# Reading a minibinder interface on a DUF2087 protein

A leucine on a helix near the target's N-terminus sits at the centre of this site, with side chains from both helices of a 64-residue minibinder gathered around it. The target is a DUF2087 domain-containing protein from Cellulomonadaceae.

Target sequence: MDPTADDARALARGASQLAALSQPDVAAVVASLPRRPGSTASLTEVATAAGLDIRAVGKAVARGRDAGVLRLEGDAVGLDPDGADRAVADLVARTPLGAALVERPELRAEAPYGMVHGVPSGEQAHALLQVVVEQLPREEMTEPQVTALLGHLGDDPVGLRRALVDAGLPWRTPDGSRYRRQDAA

Starting binder: MKKFDFSGVPESSRKQLEKLIKDLERLLAFKPIFAKNPELYAGIIQFAELVIRAAIEYAKKKAK

Folding the sequences together gives this model.
Amino acid sequence: MDPTADDARALARGASQLAALSQPDVAAVVASLPRRPGSTASLTEVATAAGLDIRAVGKAVARGRDAGVLRLEGDAVGLDPDGADRAVADLVARTPLGAALVERPELRAEAPYGMVHGVPSGEQAHALLQVVVEQLPREEMTEPQVTALLGHLGDDPVGLRRALVDAGLPWRTPDGSRYRRQDAA
Amino acid sequence: MKKFDFSGVPESSRKQLEKLIKDLERLLAFKPIFAKNPELYAGIIQFAELVIRAAIEYAKKKAK
């Protein structure tokens, strides 16, 4: 099996959707749609809501459809739920944190884009922090080094670092200048 | 959007990703699209960062 080919397919799906979403007309159409699953709006309703003429809407919808972001059935425009969900799931499995959570389905909901959002605080907080620590190298690190690595795992790396220390997971020197992941399970 | 570390990424791949990032930053600065849909703003950022992280890792793998 060639894992590079699977990675390429997952990336191609995500990149195509992202490229379409980067177009202002496509983004405006997406922003104008009802967010309830299965809901649709006519081309005319979208044109009014997005502030676009009907030709620009048609062009944006065609581009969004080709990328798997939008669906068009007759005159009804909606989000393409299968395309978005599949692209996210495939890519999350290929991130360091998401890959580590493959065997932890109860934790995957806590990092839906393969990144810890904010600082974990619920019933799963300690378990998620343990997985985060397991992604860190075993070498002793400075505070900037551990914070930089945590930036790949969470969107608030300073807060995450403090949460790890507060939970007792990484060891630090008394002056706080060095960090060392705790060995042993 | 956060800054990304392109160490080990081939130049052609880096240029493509940097162009995509620039296009996305222009879109995200165009706030009227997102005025009544802040979930879309946040969702685009999270998804973009996911795609870019994956692309960087893929490009590093191919370079080996």

All structures and changes in binding here are computed, not measured. That central leucine is target Leu18. Each variant makes one replacement in the incumbent, meaning the best binder so far.

## 1. Isoleucine in place of Phe47

The binder with isoleucine in place of Phe47 is predicted to be a far weaker hit than the incumbent, the starting design. From binder helix 2, the phenyl ring nestles among target Gly14, Gln17, Leu18 and Val88. Glycine leaves a hollow on a helix surface, which a flat ring probably fills better than a branched chain. The variant has no reliable pose.

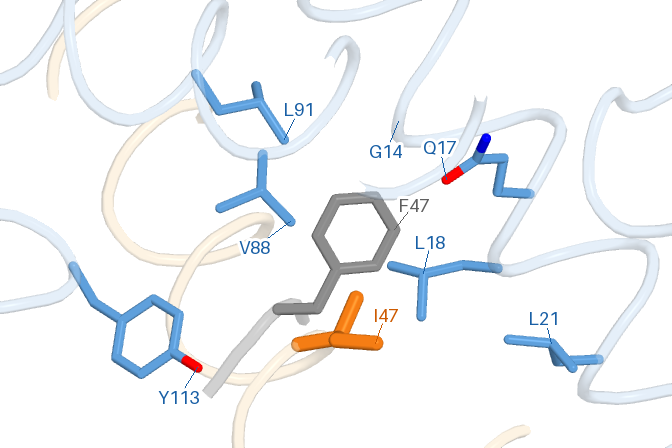
Isoleucine (orange) in place of Phe47 (gray), with target residues including Gly14, Leu18 and Val88 in blue. Throughout, dashed lines are the polar contacts of just the one model drawn; some don't hold up in repeat predictions, and the text doesn't count them.

## 2. Valine in place of Ala48

With valine in place of Ala48, predicted affinity drops sharply. The alanine methyl, on helix 2, rests against target Leu18. Valine may crowd that close approach, and it is also a poorer helix former, though there is no dependable bound model to check.

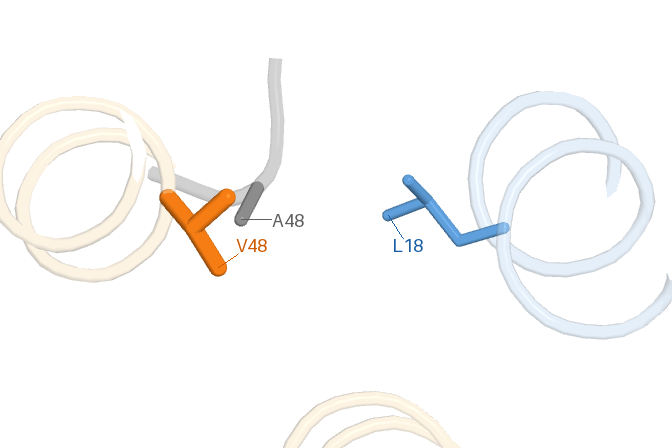
Valine in place of Ala48, beside target Leu18.

## 3. Proline in place of Arg53

Proline in place of Arg53 severely impairs modelled binding. The arginine hydrogen-bonds to the backbone of target Tyr113 and lies against target Met115. Proline cannot donate that bond and probably distorts helix 2, which would fit the lack of a settled pose.

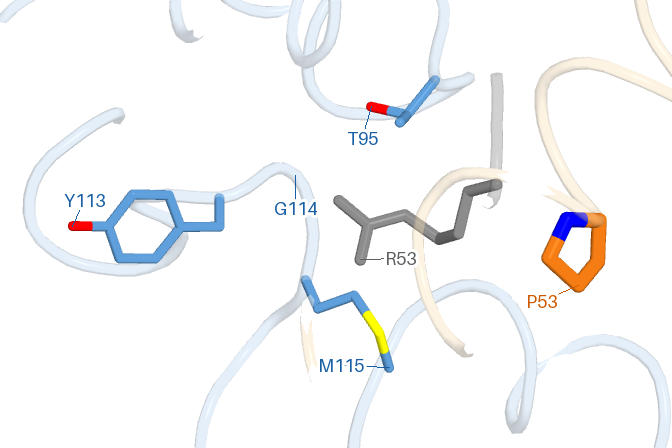
Proline in place of Arg53, near target Tyr113, Gly114 and Met115.

## 4. Lysine in place of Ala48

Lysine in place of Ala48 gives a much weaker predicted hit than the incumbent. A long, charged side chain replaces the methyl touching target Leu18, and the binder can no longer be placed reliably. Since valine also fares badly, size may matter more than charge.

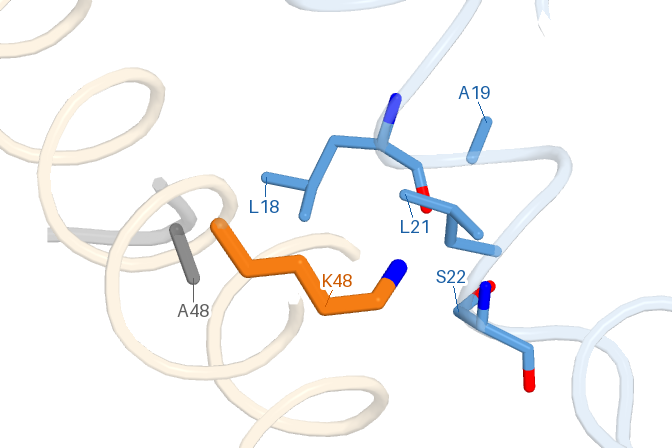
Lysine in place of Ala48, overlaid on the earlier pose near target Leu18, Leu21 and Ser22.

## 5. Threonine in place of Glu39

Computed affinity falls steeply with threonine in place of Glu39. This glutamate, early in helix 2, has no consistent contact with the target, yet the variant lacks a convincing pose. The contacts don't explain the result.

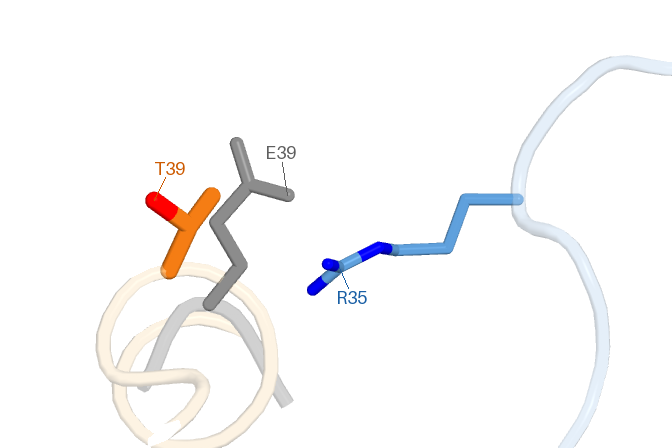
Threonine in place of Glu39, overlaid on the earlier pose near target Arg35.

## 6. Methionine in place of Ala48

Methionine in place of Ala48 is predicted to damage binding badly. Flexible and nonpolar, it looks like a reasonable partner for target Leu18, but no trustworthy complex emerges. Branched, charged and flexible replacements all losing suggests there is room for little more than alanine's methyl.

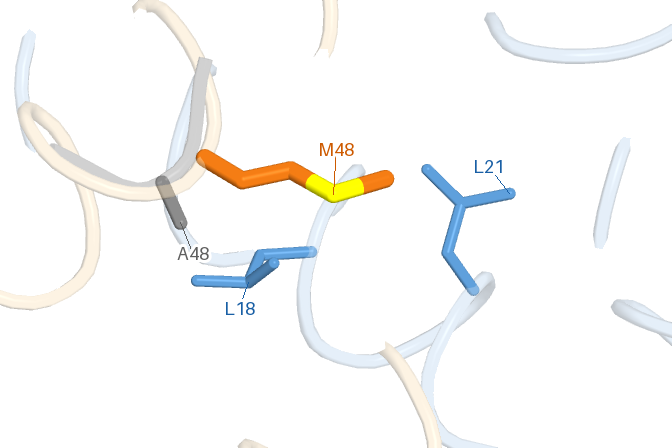
Methionine in place of Ala48, beside target Leu18 and Leu21.

## 7. Phenylalanine in place of Ile33

The binder with phenylalanine in place of Ile33 models as a far weaker hit. The isoleucine, late in helix 1, leans on target Pro24 and Ala27. A rigid ring may be too bulky for that surface, although the variant's placement is too uncertain to tell.

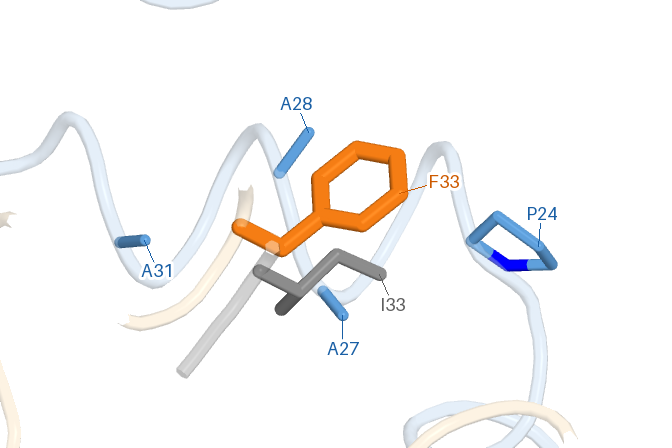
Phenylalanine in place of Ile33, near target Pro24, Ala27 and Ala31.

## 8. Histidine in place of Gln46

Expected affinity decreases greatly with histidine in place of Gln46. The glutamine, on helix 2, lies against target Tyr113. Histidine can stack with tyrosine in principle, but this variant finds no clear pose, perhaps because its ring fits poorly where an amide sat.

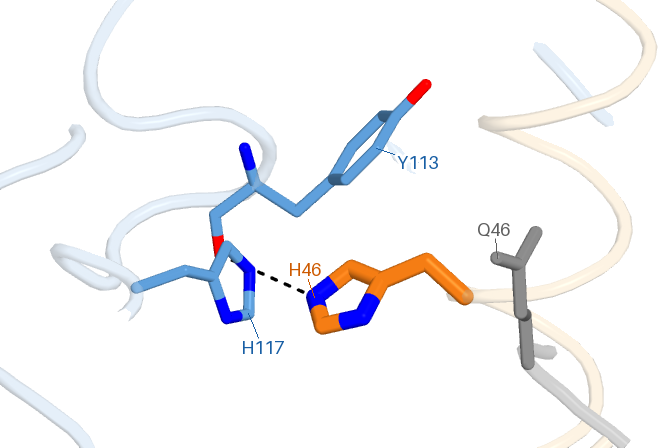
Histidine in place of Gln46, near target Tyr113 and His117.

## 9. Asparagine in place of Arg53

Asparagine in place of Arg53 strongly impairs predicted binding. It can donate hydrogen bonds, but is probably too short to reach the target's Tyr113 backbone or cover Met115 as arginine does. As with proline, the bound arrangement is uncertain, and poorer helix formation may contribute.

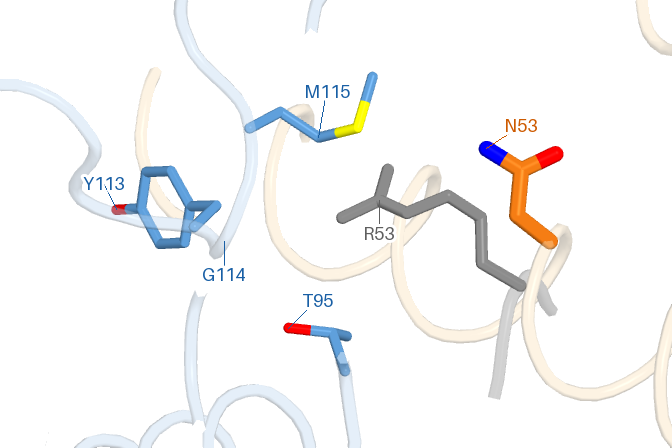
Asparagine in place of Arg53, near target Tyr113 and Met115.

## 10. Lysine in place of Asn37

Lysine in place of Asn37 makes a far weaker computed hit. From the loop between the binder's helices, the asparagine hydrogen-bonds to the backbone of target Ala31. The variant yields no credible pose. Lysine might upset the turn or be repelled by nearby target Arg35.

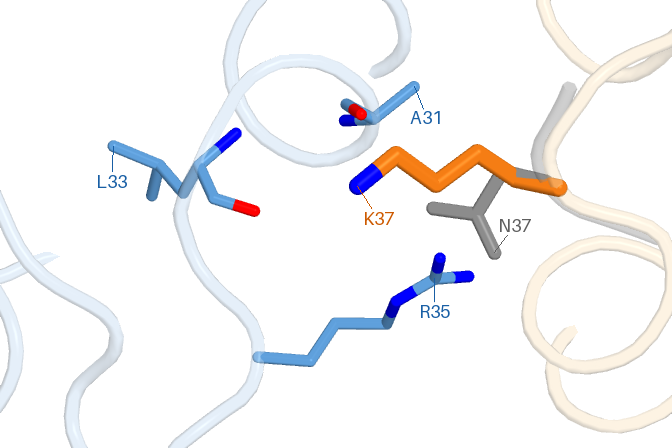
Lysine in place of Asn37, overlaid on the earlier pose near target Ala31 and Arg35.

## 11. Leucine in place of Phe47

With leucine in place of Phe47, modelled affinity plunges. Leucine offers nonpolar surface to the patch around target Gly14 and Val88, but the binder doesn't dock convincingly. Together with isoleucine, this suggests that hydrophobicity cannot substitute for the ring's size and shape.

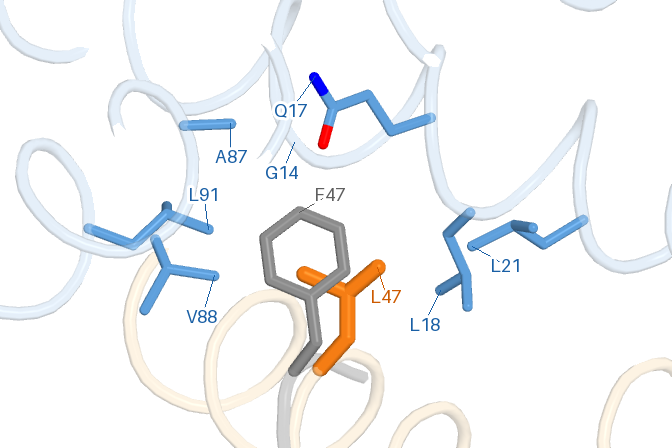
Leucine in place of Phe47, among target Gly14, Gln17, Leu18 and Val88.

## 12. Alanine in place of Phe47

Alanine in place of Phe47 is expected to weaken binding drastically. Removing the ring presumably leaves a gap between target Gly14, Gln17, Leu18 and Val88, and no well-defined complex is found. The starting design remains the incumbent.

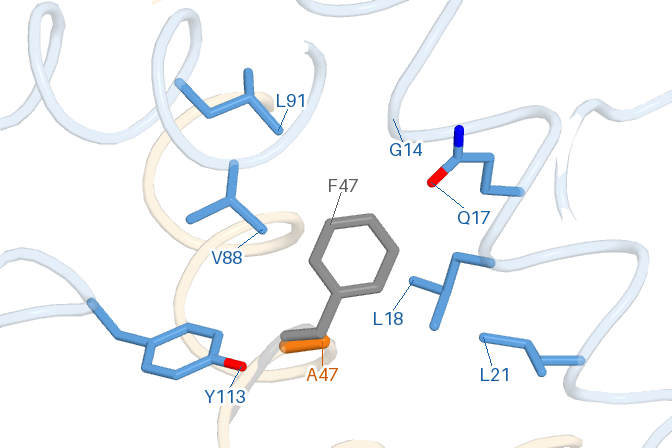
Alanine in place of Phe47, overlaid on the earlier pose among target Gly14, Leu18 and Val88.

## 13. Asparagine in place of Gln46

The binder with asparagine in place of Gln46 is a far stronger predicted hit and becomes the incumbent. The side chain loses one methylene but still rests on target Tyr113. Elsewhere, binder Asn37 and Arg53 lose their hydrogen bonds to the backbones of target Ala31 and Tyr113, respectively, so the contacts don't account for the gain. A compact amide may simply fit beside the tyrosine better than glutamine or histidine.

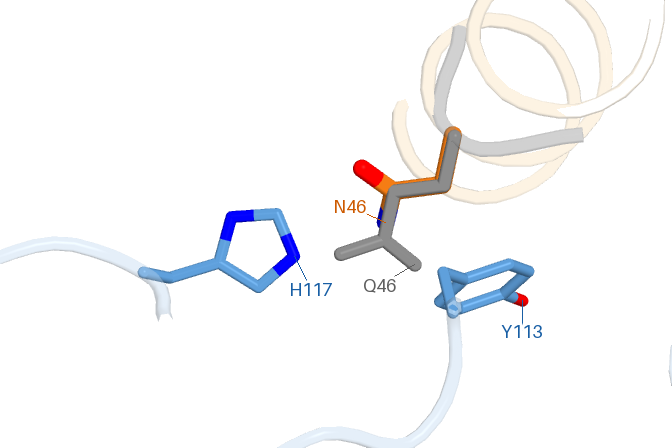
Asparagine in place of Gln46, near target Tyr113 and His117.

## 14. Valine in place of Ala54

Predicted affinity decreases with valine in place of Ala54, relative to the new incumbent. The alanine, on helix 2, only grazes target Leu11 and Leu91, whereas valine presses against both and against target Arg94. Among other shifts, binder Arg53 regains its hydrogen bond, but binder Phe47 loses target Leu21 and binder Val51 loses target Ala15. The extra bulk may improve local packing at the expense of the fit further along the helix.

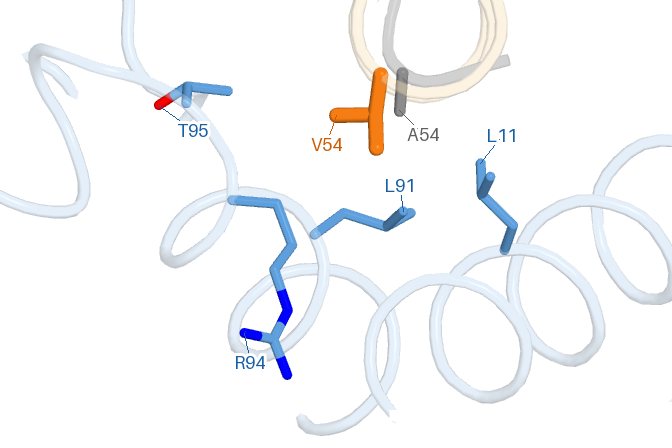
Valine in place of Ala54, near target Leu11, Leu91 and Arg94.

## 15. Leucine in place of Ala55

Leucine in place of Ala55 leaves computed binding about the same. This helix 2 position keeps its contact with target Leu11 and adds target Ala15, while binder Ile52 reaches target Leu18. However, binder Tyr58 leaves target Ala8, and binder Lys61 loses its salt bridge to target Asp7. The changes plausibly cancel, and the replacement is not carried forward.

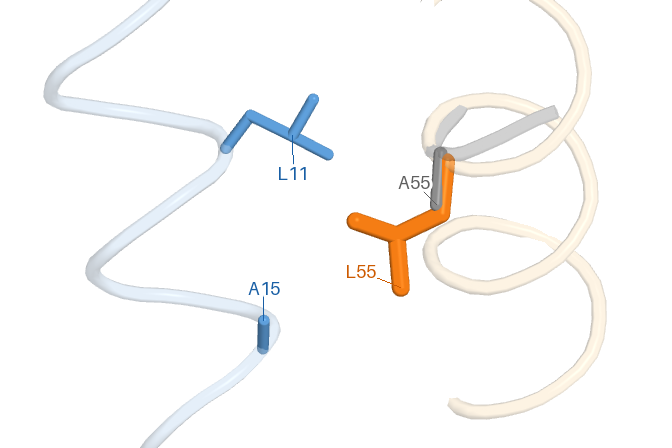
Leucine in place of Ala55, beside target Leu11 and Ala15.

## 16. Leucine in place of Glu57

Leucine in place of Glu57 gives a stronger modelled hit and joins Asn46 in the incumbent. The glutamate, on helix 2, has no lasting target contact, and leucine only brushes target Arg94, Thr95 and Pro96. Further away, binder Asp5, Leu20 and Asp23 pick up target His152, Ala15 and Leu18, respectively. Binder Leu24 loses target Leu18 and Ser22, and binder Leu27 loses target Pro24. With so little direct contact, the benefit may come from removing a charge at the rim or from this resettling of helix 1.

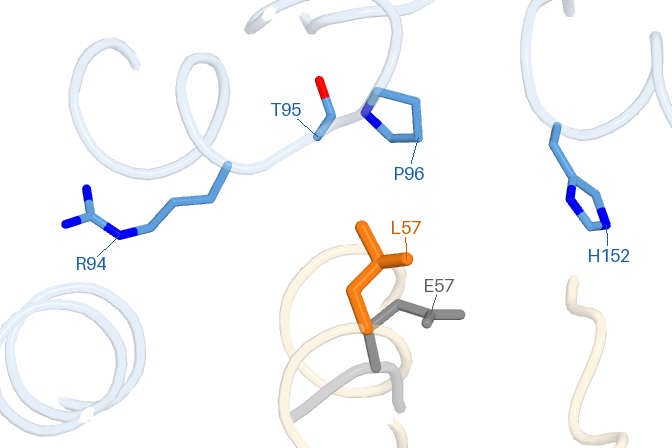
Leucine in place of Glu57, near target Arg94, Thr95, Pro96 and His152.

## 17. Threonine in place of Asp23

With threonine in place of Asp23, expected affinity declines. The aspartate, on helix 1, touches target Leu18 and Ser22 and hydrogen-bonds to the serine. Threonine hardly reaches that serine, and binder Arg26 loses contact with it too. Losing this polar anchor probably outweighs a new contact between binder Leu40 and target Val30, and the aspartate stays.

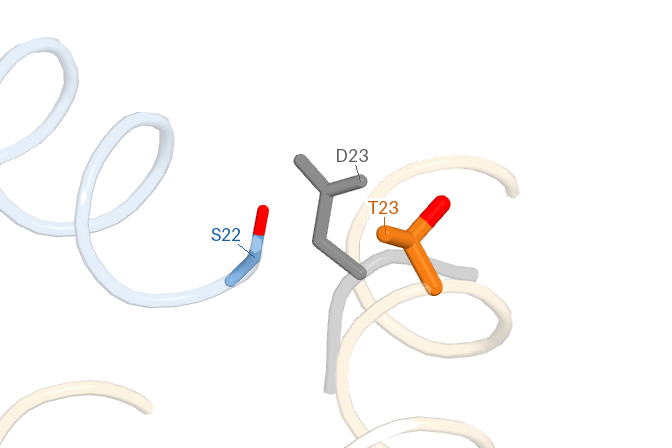
Threonine in place of Asp23 beside target Ser22, with the earlier binder overlaid on the new pose.

## 18. Leucine in place of Ile44

Leucine in place of Ile44 impairs predicted binding and is not kept. Both isomers meet target Leu21 from helix 2, but their neighbours respond differently. Binder Phe47 gains target Leu21, while binder Leu27 loses target Leu18 and Leu21, and binder Val51 loses target Leu91. Moving the branch point seems to disturb how the two helices share this surface.

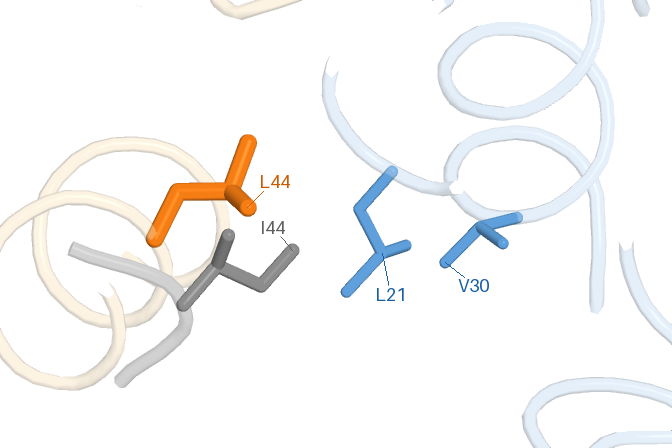
Leucine in place of Ile44, near target Leu21 and Val30.

## The resulting design and what the target wants

The best design overall carries asparagine in place of Gln46 and leucine in place of Glu57. It is predicted to bind far better than the start, with a confidently modelled interface.

Final binder: MKKFDFSGVPESSRKQLEKLIKDLERLLAFKPIFAKNPELYAGIINFAELVIRAAILYAKKKAK

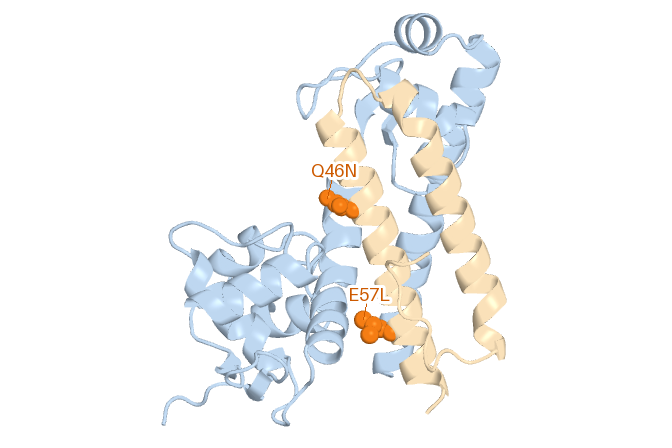
The final complex, with the target pale blue, the binder pale orange, and binder Asn46 and Leu57 as orange spheres.

The predictions favor a closely fitted nonpolar core. On binder helix 2, that means an aromatic Phe47 over target Gly14, a small Ala48 against target Leu18, and Ile44 on target Leu21. Binder Leu50 and Val51 extend the core to target Leu91, while binder Leu20 and Leu27 cover target Leu18 from helix 1.

Around that core, the models favor polar side chains of suitable reach: a short amide at binder position 46 beside target Tyr113, a long Arg53 reaching that tyrosine's backbone, and binder Asp23 bonding to target Ser22. Binder Lys61 pairs with target Asp7, and leucine is preferred to glutamate at binder position 57.

The predictions argue against removing the binder's ring at 47, shortening Arg53, or adding bulk at 33, 48 or 54. Replacements tested only on the starting design deserve some caution, since even changing the non-contacting Glu39 unsettles its pose, which hints at a marginal starting complex. Extra local contact, as at 54 and 55, brings no predicted gain here, so judge each replacement by what happens across the whole interface.